Q: What chemical problem does this site on a bacterial KTSC domain-containing protein pose for a nanobody?

A: Its strands and loops mix nonpolar side chains with charged ones and exposed backbone. A binder has to cover the greasy parts without stranding polar groups away from water. All structures and binding effects here are computed, and none has been tested experimentally.

Q: The target sequence is: MKPYKNISGKSGVIAYEIRERSIVVVFVGGDSYLYDYVRTGKREVEKMKELALQGWGLATYISMHVKDRYAQKIAG

The starting nanobody is: QVQLVESGGGSVQPGESLRLSCQASGRISNLFLMAWYRQAPGKQRELVARIFNDGLINYGDSAWGRFTISRDNTRNTVYLQMTSLNVEDTAVYYCNGIRIRTSGSITVNYYWGRGTQVTVSS

Predicted complex (target, then binder):
Amino acid sequence: MKPYKNISGKSGVIAYEIRERSIVVVFVGGDSYLYDYVRTGKREVEKMKELALQGWGLATYISMHVKDRYAQKIAG
Amino acid sequence: QVQLVESGGGSVQPGESLRLSCQASGRISNLFLMAWYRQAPGKQRELVARIFNDGLINYGDSAWGRFTISRDNTRNTVYLQMTSLNVEDTAVYYCNGIRIRTSGSITVNYYWGRGTQVTVSS
């Protein structure tokens, strides 16, 4: 689990964990989601990994392109 | 469980400085991040600054380069150094801590202090 840089200072994402075929994203307020190749899609998951490492645009990408297509909501 | 206790608040005149402290009852090294929020009367709580366990820092808009967050793991304490205070900085300042556990299921816990009042008036 790594801190999200949040270069804009405006993102609701606080942390992420990159896995081979998935990514976990943790939001302010304690909600977290697993996005995998099956439910979310390989292209989207790999783009999310890039944005997570860059620290900019991840929340916007999820909102615009991924929406509710997570594999699992992780309880906080 | 972690308890957070803020101190260092008080009344000051515009242009003066204050240093807030937040001491944790548990090991601060187990927290993924610690943060300062503030809430003025009639306003929503807003982020002032946060510091992650790896040393990454985010500042909220209200800080404007005037505030500095730091941590001392030896004393289990996080600080907010506030300079060039103005009336708009009058608020209750809250300490926040977040723990993330990844053994098995991911669990996120957050902790809040009771707050410390900062009042800036001439």

Residues are numbered sequentially along each chain, not by an antibody scheme, and substitutions are always in the binder. In the first round, does D54I reduce predicted affinity?

A: No, it stays about the same. In CDR2, aspartate and isoleucine both rest against target P3, so a greasier side chain offers no evident advantage. The starting design stays.

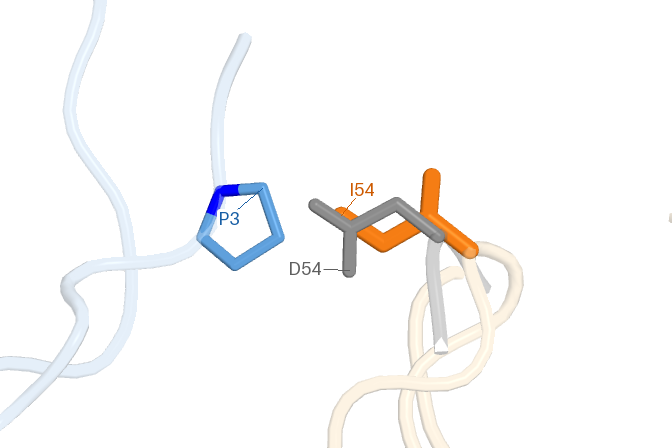
D54I beside target P3, with the old side chain gray, the new one orange and target residues blue. Dashes in these pictures mark polar contacts in a single prediction; the text counts only contacts that most of the models share.

Q: Does F32Y compromise recognition of the target?

A: Yes, recognition is predicted to suffer. F32, in CDR1, lies against target M1, K2, P3 and A15, whereas the tyrosine variant has no reliable pose. An added hydroxyl may suit this largely nonpolar patch poorly.

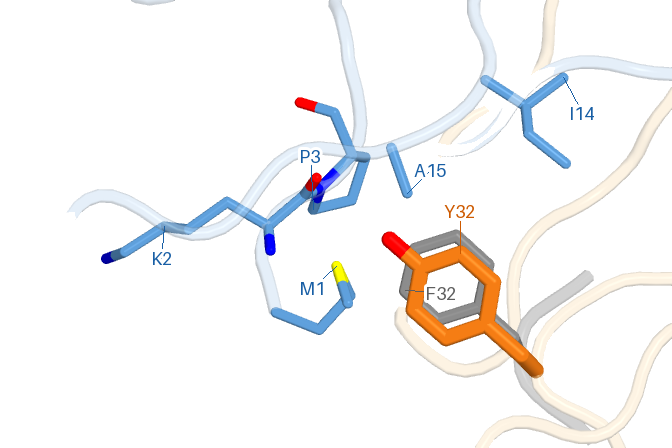
F32Y with target M1, K2, P3, I14 and A15.

Q: Would the binder bind better or worse after L33I?

A: Worse, by prediction, and its placement becomes uncertain. L33 in CDR1 only grazes target I14, so contacts explain little. Branching nearer the backbone might disturb the loop.

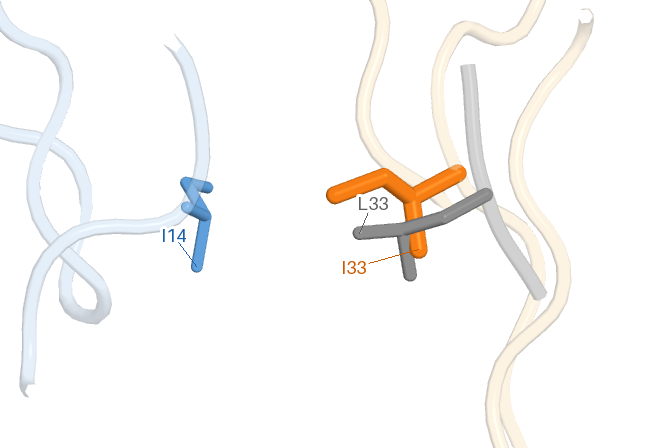
L33I beside target I14.

Q: After I106D/T107G, how well does it bind?

A: Probably less well, with no dependable pose. In CDR3, I106 sits against target M1, V24 and I74, while T107 skims target A75 and G76. Burying a charge or loosening the loop could each be costly, and this pair cannot separate them.

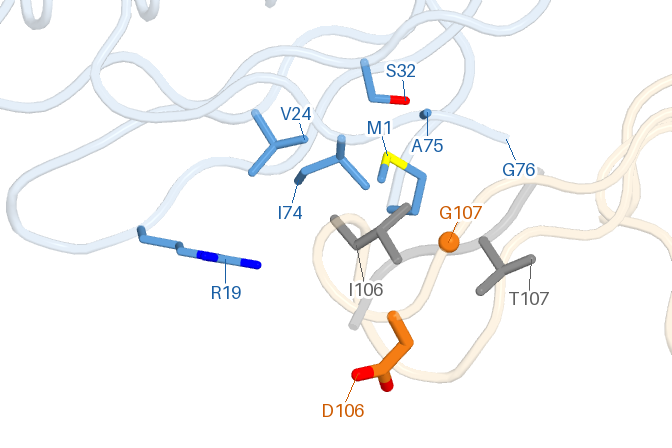
I106D/T107G with target M1, R19, V24, S32, I74, A75 and G76.

Q: Is it a worse binder after I106E than the best design so far?

A: Yes, it is expected to bind worse, again without a settled pose. This time position 106 changes alone, which suggests that the nonpolar surface of target M1, V24 and I74 is a poor home for a carboxylate.

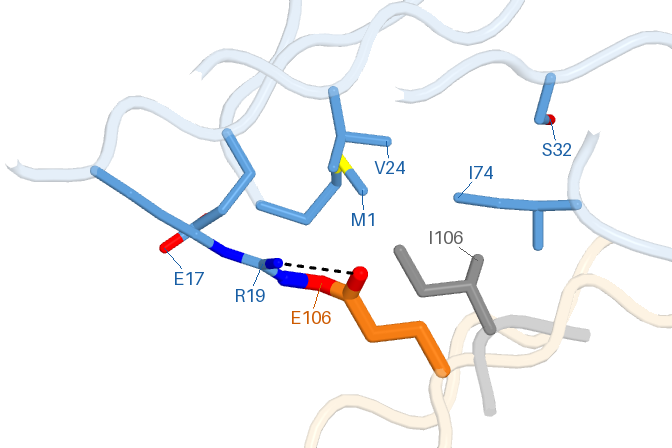
I106E with target M1, E17, R19, V24, S32 and I74.

Q: If R50L/T102K were the only difference, would binding remain the same?

A: No, it would be expected to decrease. R50 in CDR2 brushes target N6 and V28, and T102 in CDR3 leans on target M1. A charge leaves one position and arrives at another, and with no trustworthy pose, neither can be singled out.

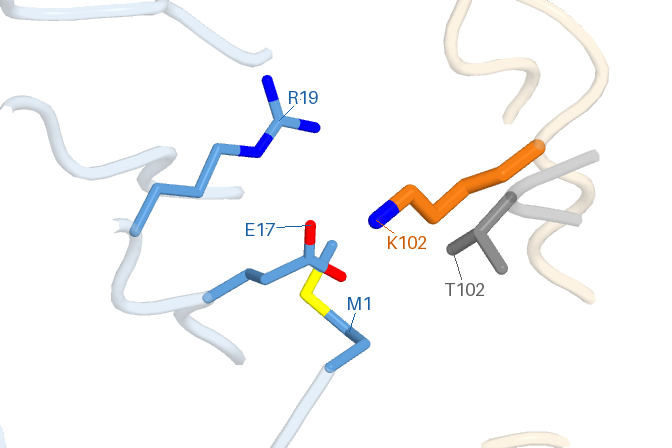
T102K, with the variant laid onto the earlier design's pose, near target M1, E17 and R19.

Q: Does F52L reduce affinity?

A: Yes, predicted affinity falls, and the pose becomes doubtful. F52 in CDR2 meets target P3. Aromatic rings pair well with proline, and leucine may lack the flat face needed.

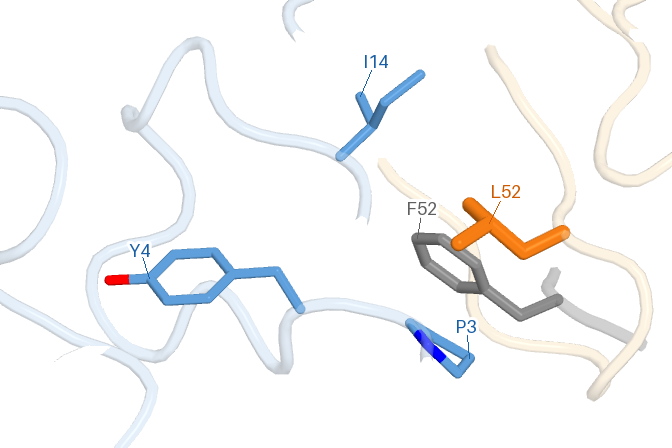
F52L with target P3, Y4 and I14.

Q: Does F32E compromise recognition?

A: Yes, modelled recognition is weaker, with no clear placement. Glutamate replaces the ring covering target M1, K2, P3 and A15 with a charge that probably prefers water. None of the substitutions so far is kept.

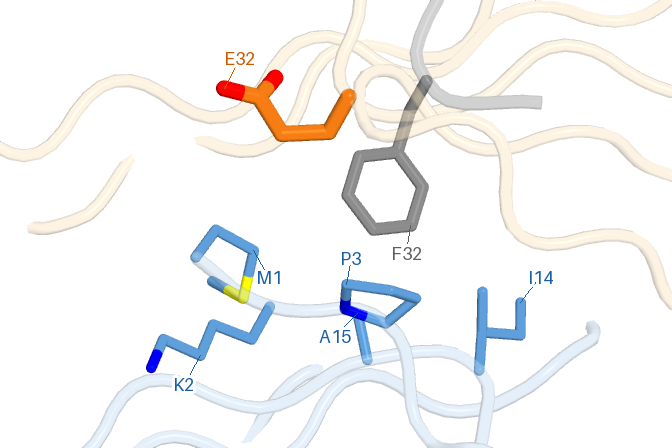
F32E with target M1, K2, P3, I14 and A15.

Q: Would binding be better or worse after D54T?

A: Better, by prediction, making this the best design so far. Threonine touches target P3 just as aspartate did, so contacts don't explain the gain. Nor does losing the charge alone, since isoleucine brought no benefit. A small, neutral, polar residue may simply suit this loop.

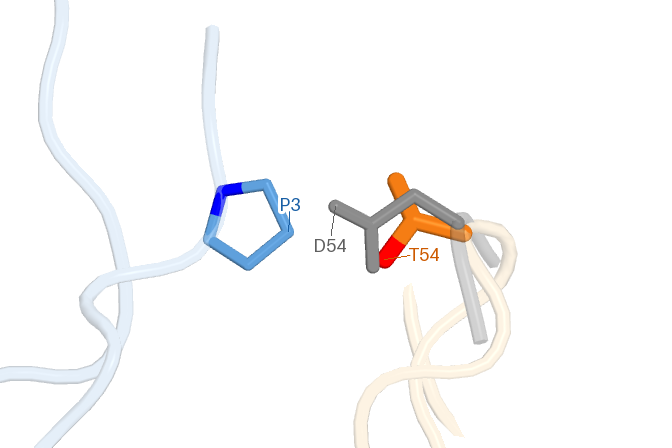
D54T beside target P3.

Q: With T54 in place, how well does it bind after F32Y/S105G?

A: Probably far less well, and no convincing pose emerges. F32 was covering target M1, P3 and A15, while S105 in CDR3 had no consistent contact. Tyrosine was already unfavorable alone, but glycine's flexibility may contribute.

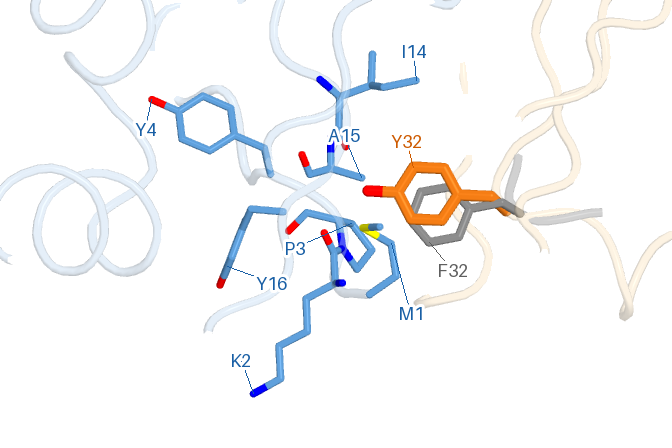
F32Y, with the variant laid onto the earlier design's pose, near target M1, K2, P3, Y4, I14, A15 and Y16.

Q: Is it a worse binder after F32L/Y110N than the best design so far?

A: Yes, far worse in the prediction, with its position unresolved. Besides the F32 ring, it gives up Y110 in CDR3, which lay against target G29 and G30 and hydrogen-bonded to the backbone of target F27 and G30. Either loss could matter.

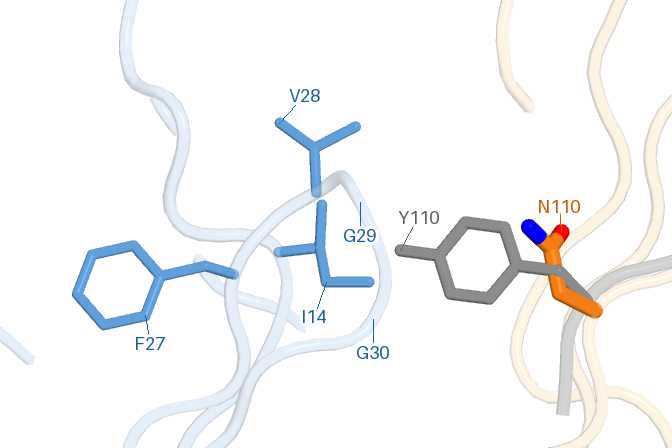
Y110N, with the variant laid onto the earlier design's pose, near target I14, F27, V28, G29 and G30.

Q: If N58D were the only difference, would binding remain the same?

A: No, it should decrease, and the model finds no firm pose. N58 in CDR2 hydrogen-bonds to the backbone of target K5. If its amide is the donor, aspartate cannot take over.

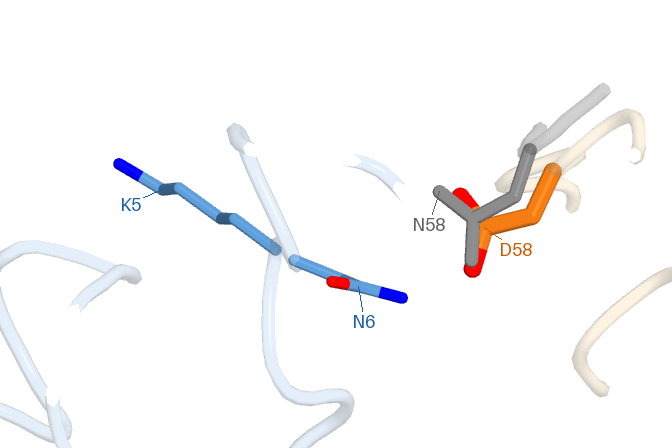
N58D with target K5 and N6.

Q: Does I98L/Y110I reduce affinity?

A: No, predicted affinity rises greatly, and this becomes the best design so far. In CDR3, L98 keeps isoleucine's contact with target I14. I110 still meets target G29 but gives up tyrosine's hydrogen bonds, while binder V108 moves from target V26 to G30. Those bonds are evidently dispensable here. The loop may fit more snugly, though neither substitution can take sole credit.

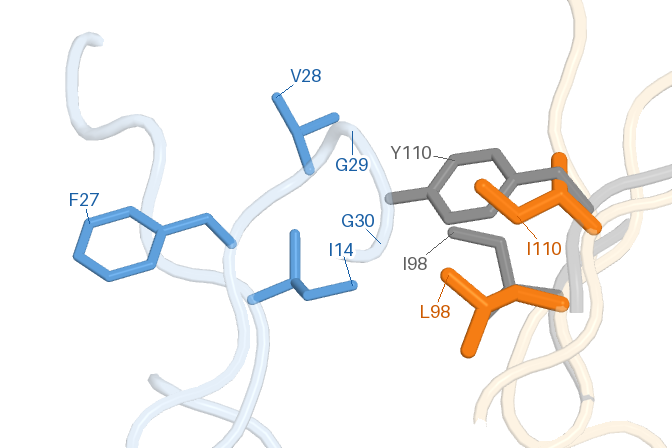
I98L/Y110I with target I14, F27, V28, G29 and G30.

Q: On this new background, does F32Y compromise recognition?

A: Yes, severely, according to the prediction. Tyrosine keeps target M1, P3 and A15 and hydrogen-bonds to the backbone of target K2. Binder R50, L56 and I110 gain contacts with target I14, P3 and G30 respectively, while binder L98 loses I14. These changes don't readily explain the drop, but a new hydrogen bond need not repay the cost of taking a hydroxyl out of water.

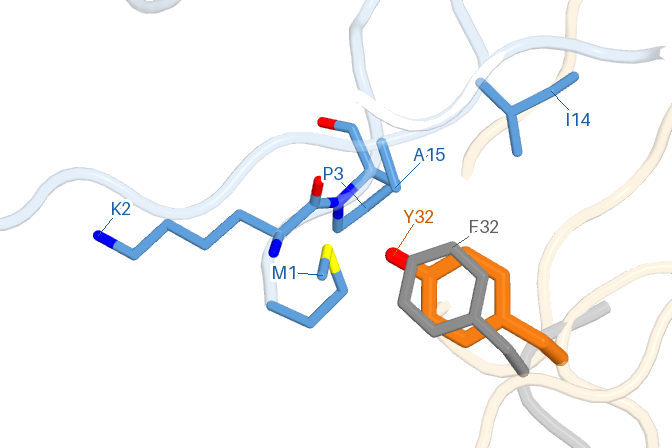
F32Y with target M1, K2, P3, I14 and A15.

Q: Would binding be better or worse after L98Q/I100L?

A: Far worse, the model suggests, with no secure pose. L98 rested on target I14, and I100, also in CDR3, on target M1. One contact turns polar and the other changes shape, and their effects cannot be told apart.

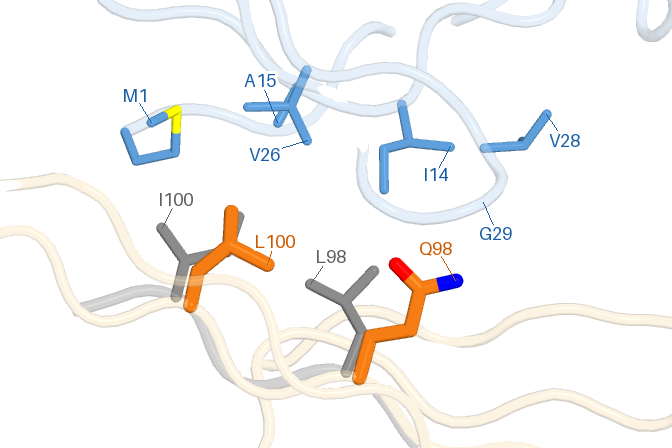
L98Q/I100L with target M1, I14, A15, V26, V28 and G29.

Q: After R50L, how well does it bind?

A: Probably far better, and the substitution is kept. Arginine only skimmed target I14 and V28, whereas leucine settles onto I14, plausibly a better match for that nonpolar side chain. The pose shifts: binder L33 and L98 leave I14, and binder T54 leaves target P3. Framework residue Y37 now meets target V28 and G29, hydrogen-bonding to the G29 backbone. The earlier R50L/T102K result may therefore reflect the lysine or the different background.

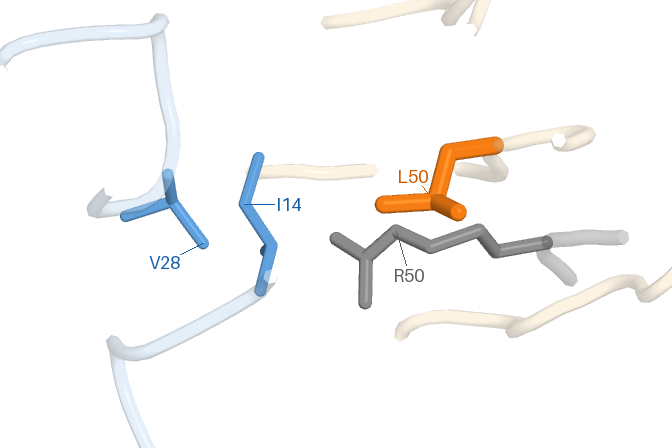
R50L with target I14 and V28.

Q: Which design is best overall?

A: The one carrying R50L/D54T/I98L/Y110I, which has a confidently modelled interface and is predicted to bind far better than the start.

Its sequence is: QVQLVESGGGSVQPGESLRLSCQASGRISNLFLMAWYRQAPGKQRELVALIFNTGLINYGDSAWGRFTISRDNTRNTVYLQMTSLNVEDTAVYYCNGLRIRTSGSITVNIYWGRGTQVTVSS

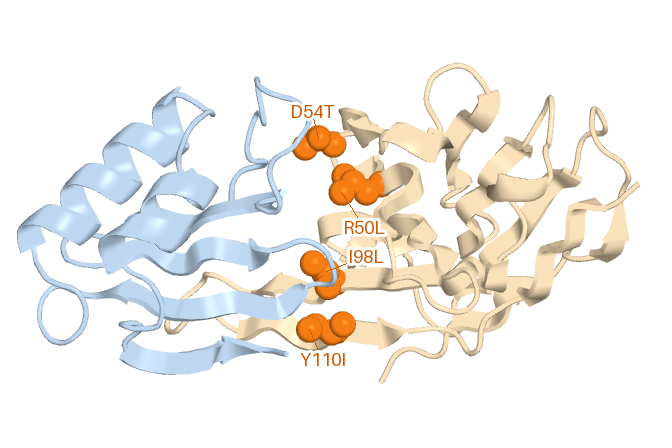
The final complex, with the target pale blue, the binder pale orange and side chains that differ from the start as orange spheres.

Q: What does this target want from a binder?

A: The predictions favor nonpolar coverage: binder F32 and I100 on target M1, the aromatic F52 on target P3, and L50 on target I14. Binder I106 lies on target V24, E17 and R19, and binder V108 reaches target I74 and A75. Aliphatic L98 and I110, favored as a pair, cover target G30, and threonine is preferred at binder position 54.

Polar anchors surround this packing. Binder Y37 and N96 hydrogen-bond to the backbone of target G29, the backbone of binder T102 and G104 bonds to target R19, and binder D61 forms a salt bridge with target K10. These appear in the final model but were never varied alone.

The predictions disfavor acidic residues at binder positions 32, 58 and 106, and even modest changes such as F32Y, L33I and F52L. They favor side chains that match the surface in shape as well as polarity, even at the cost of a hydrogen bond.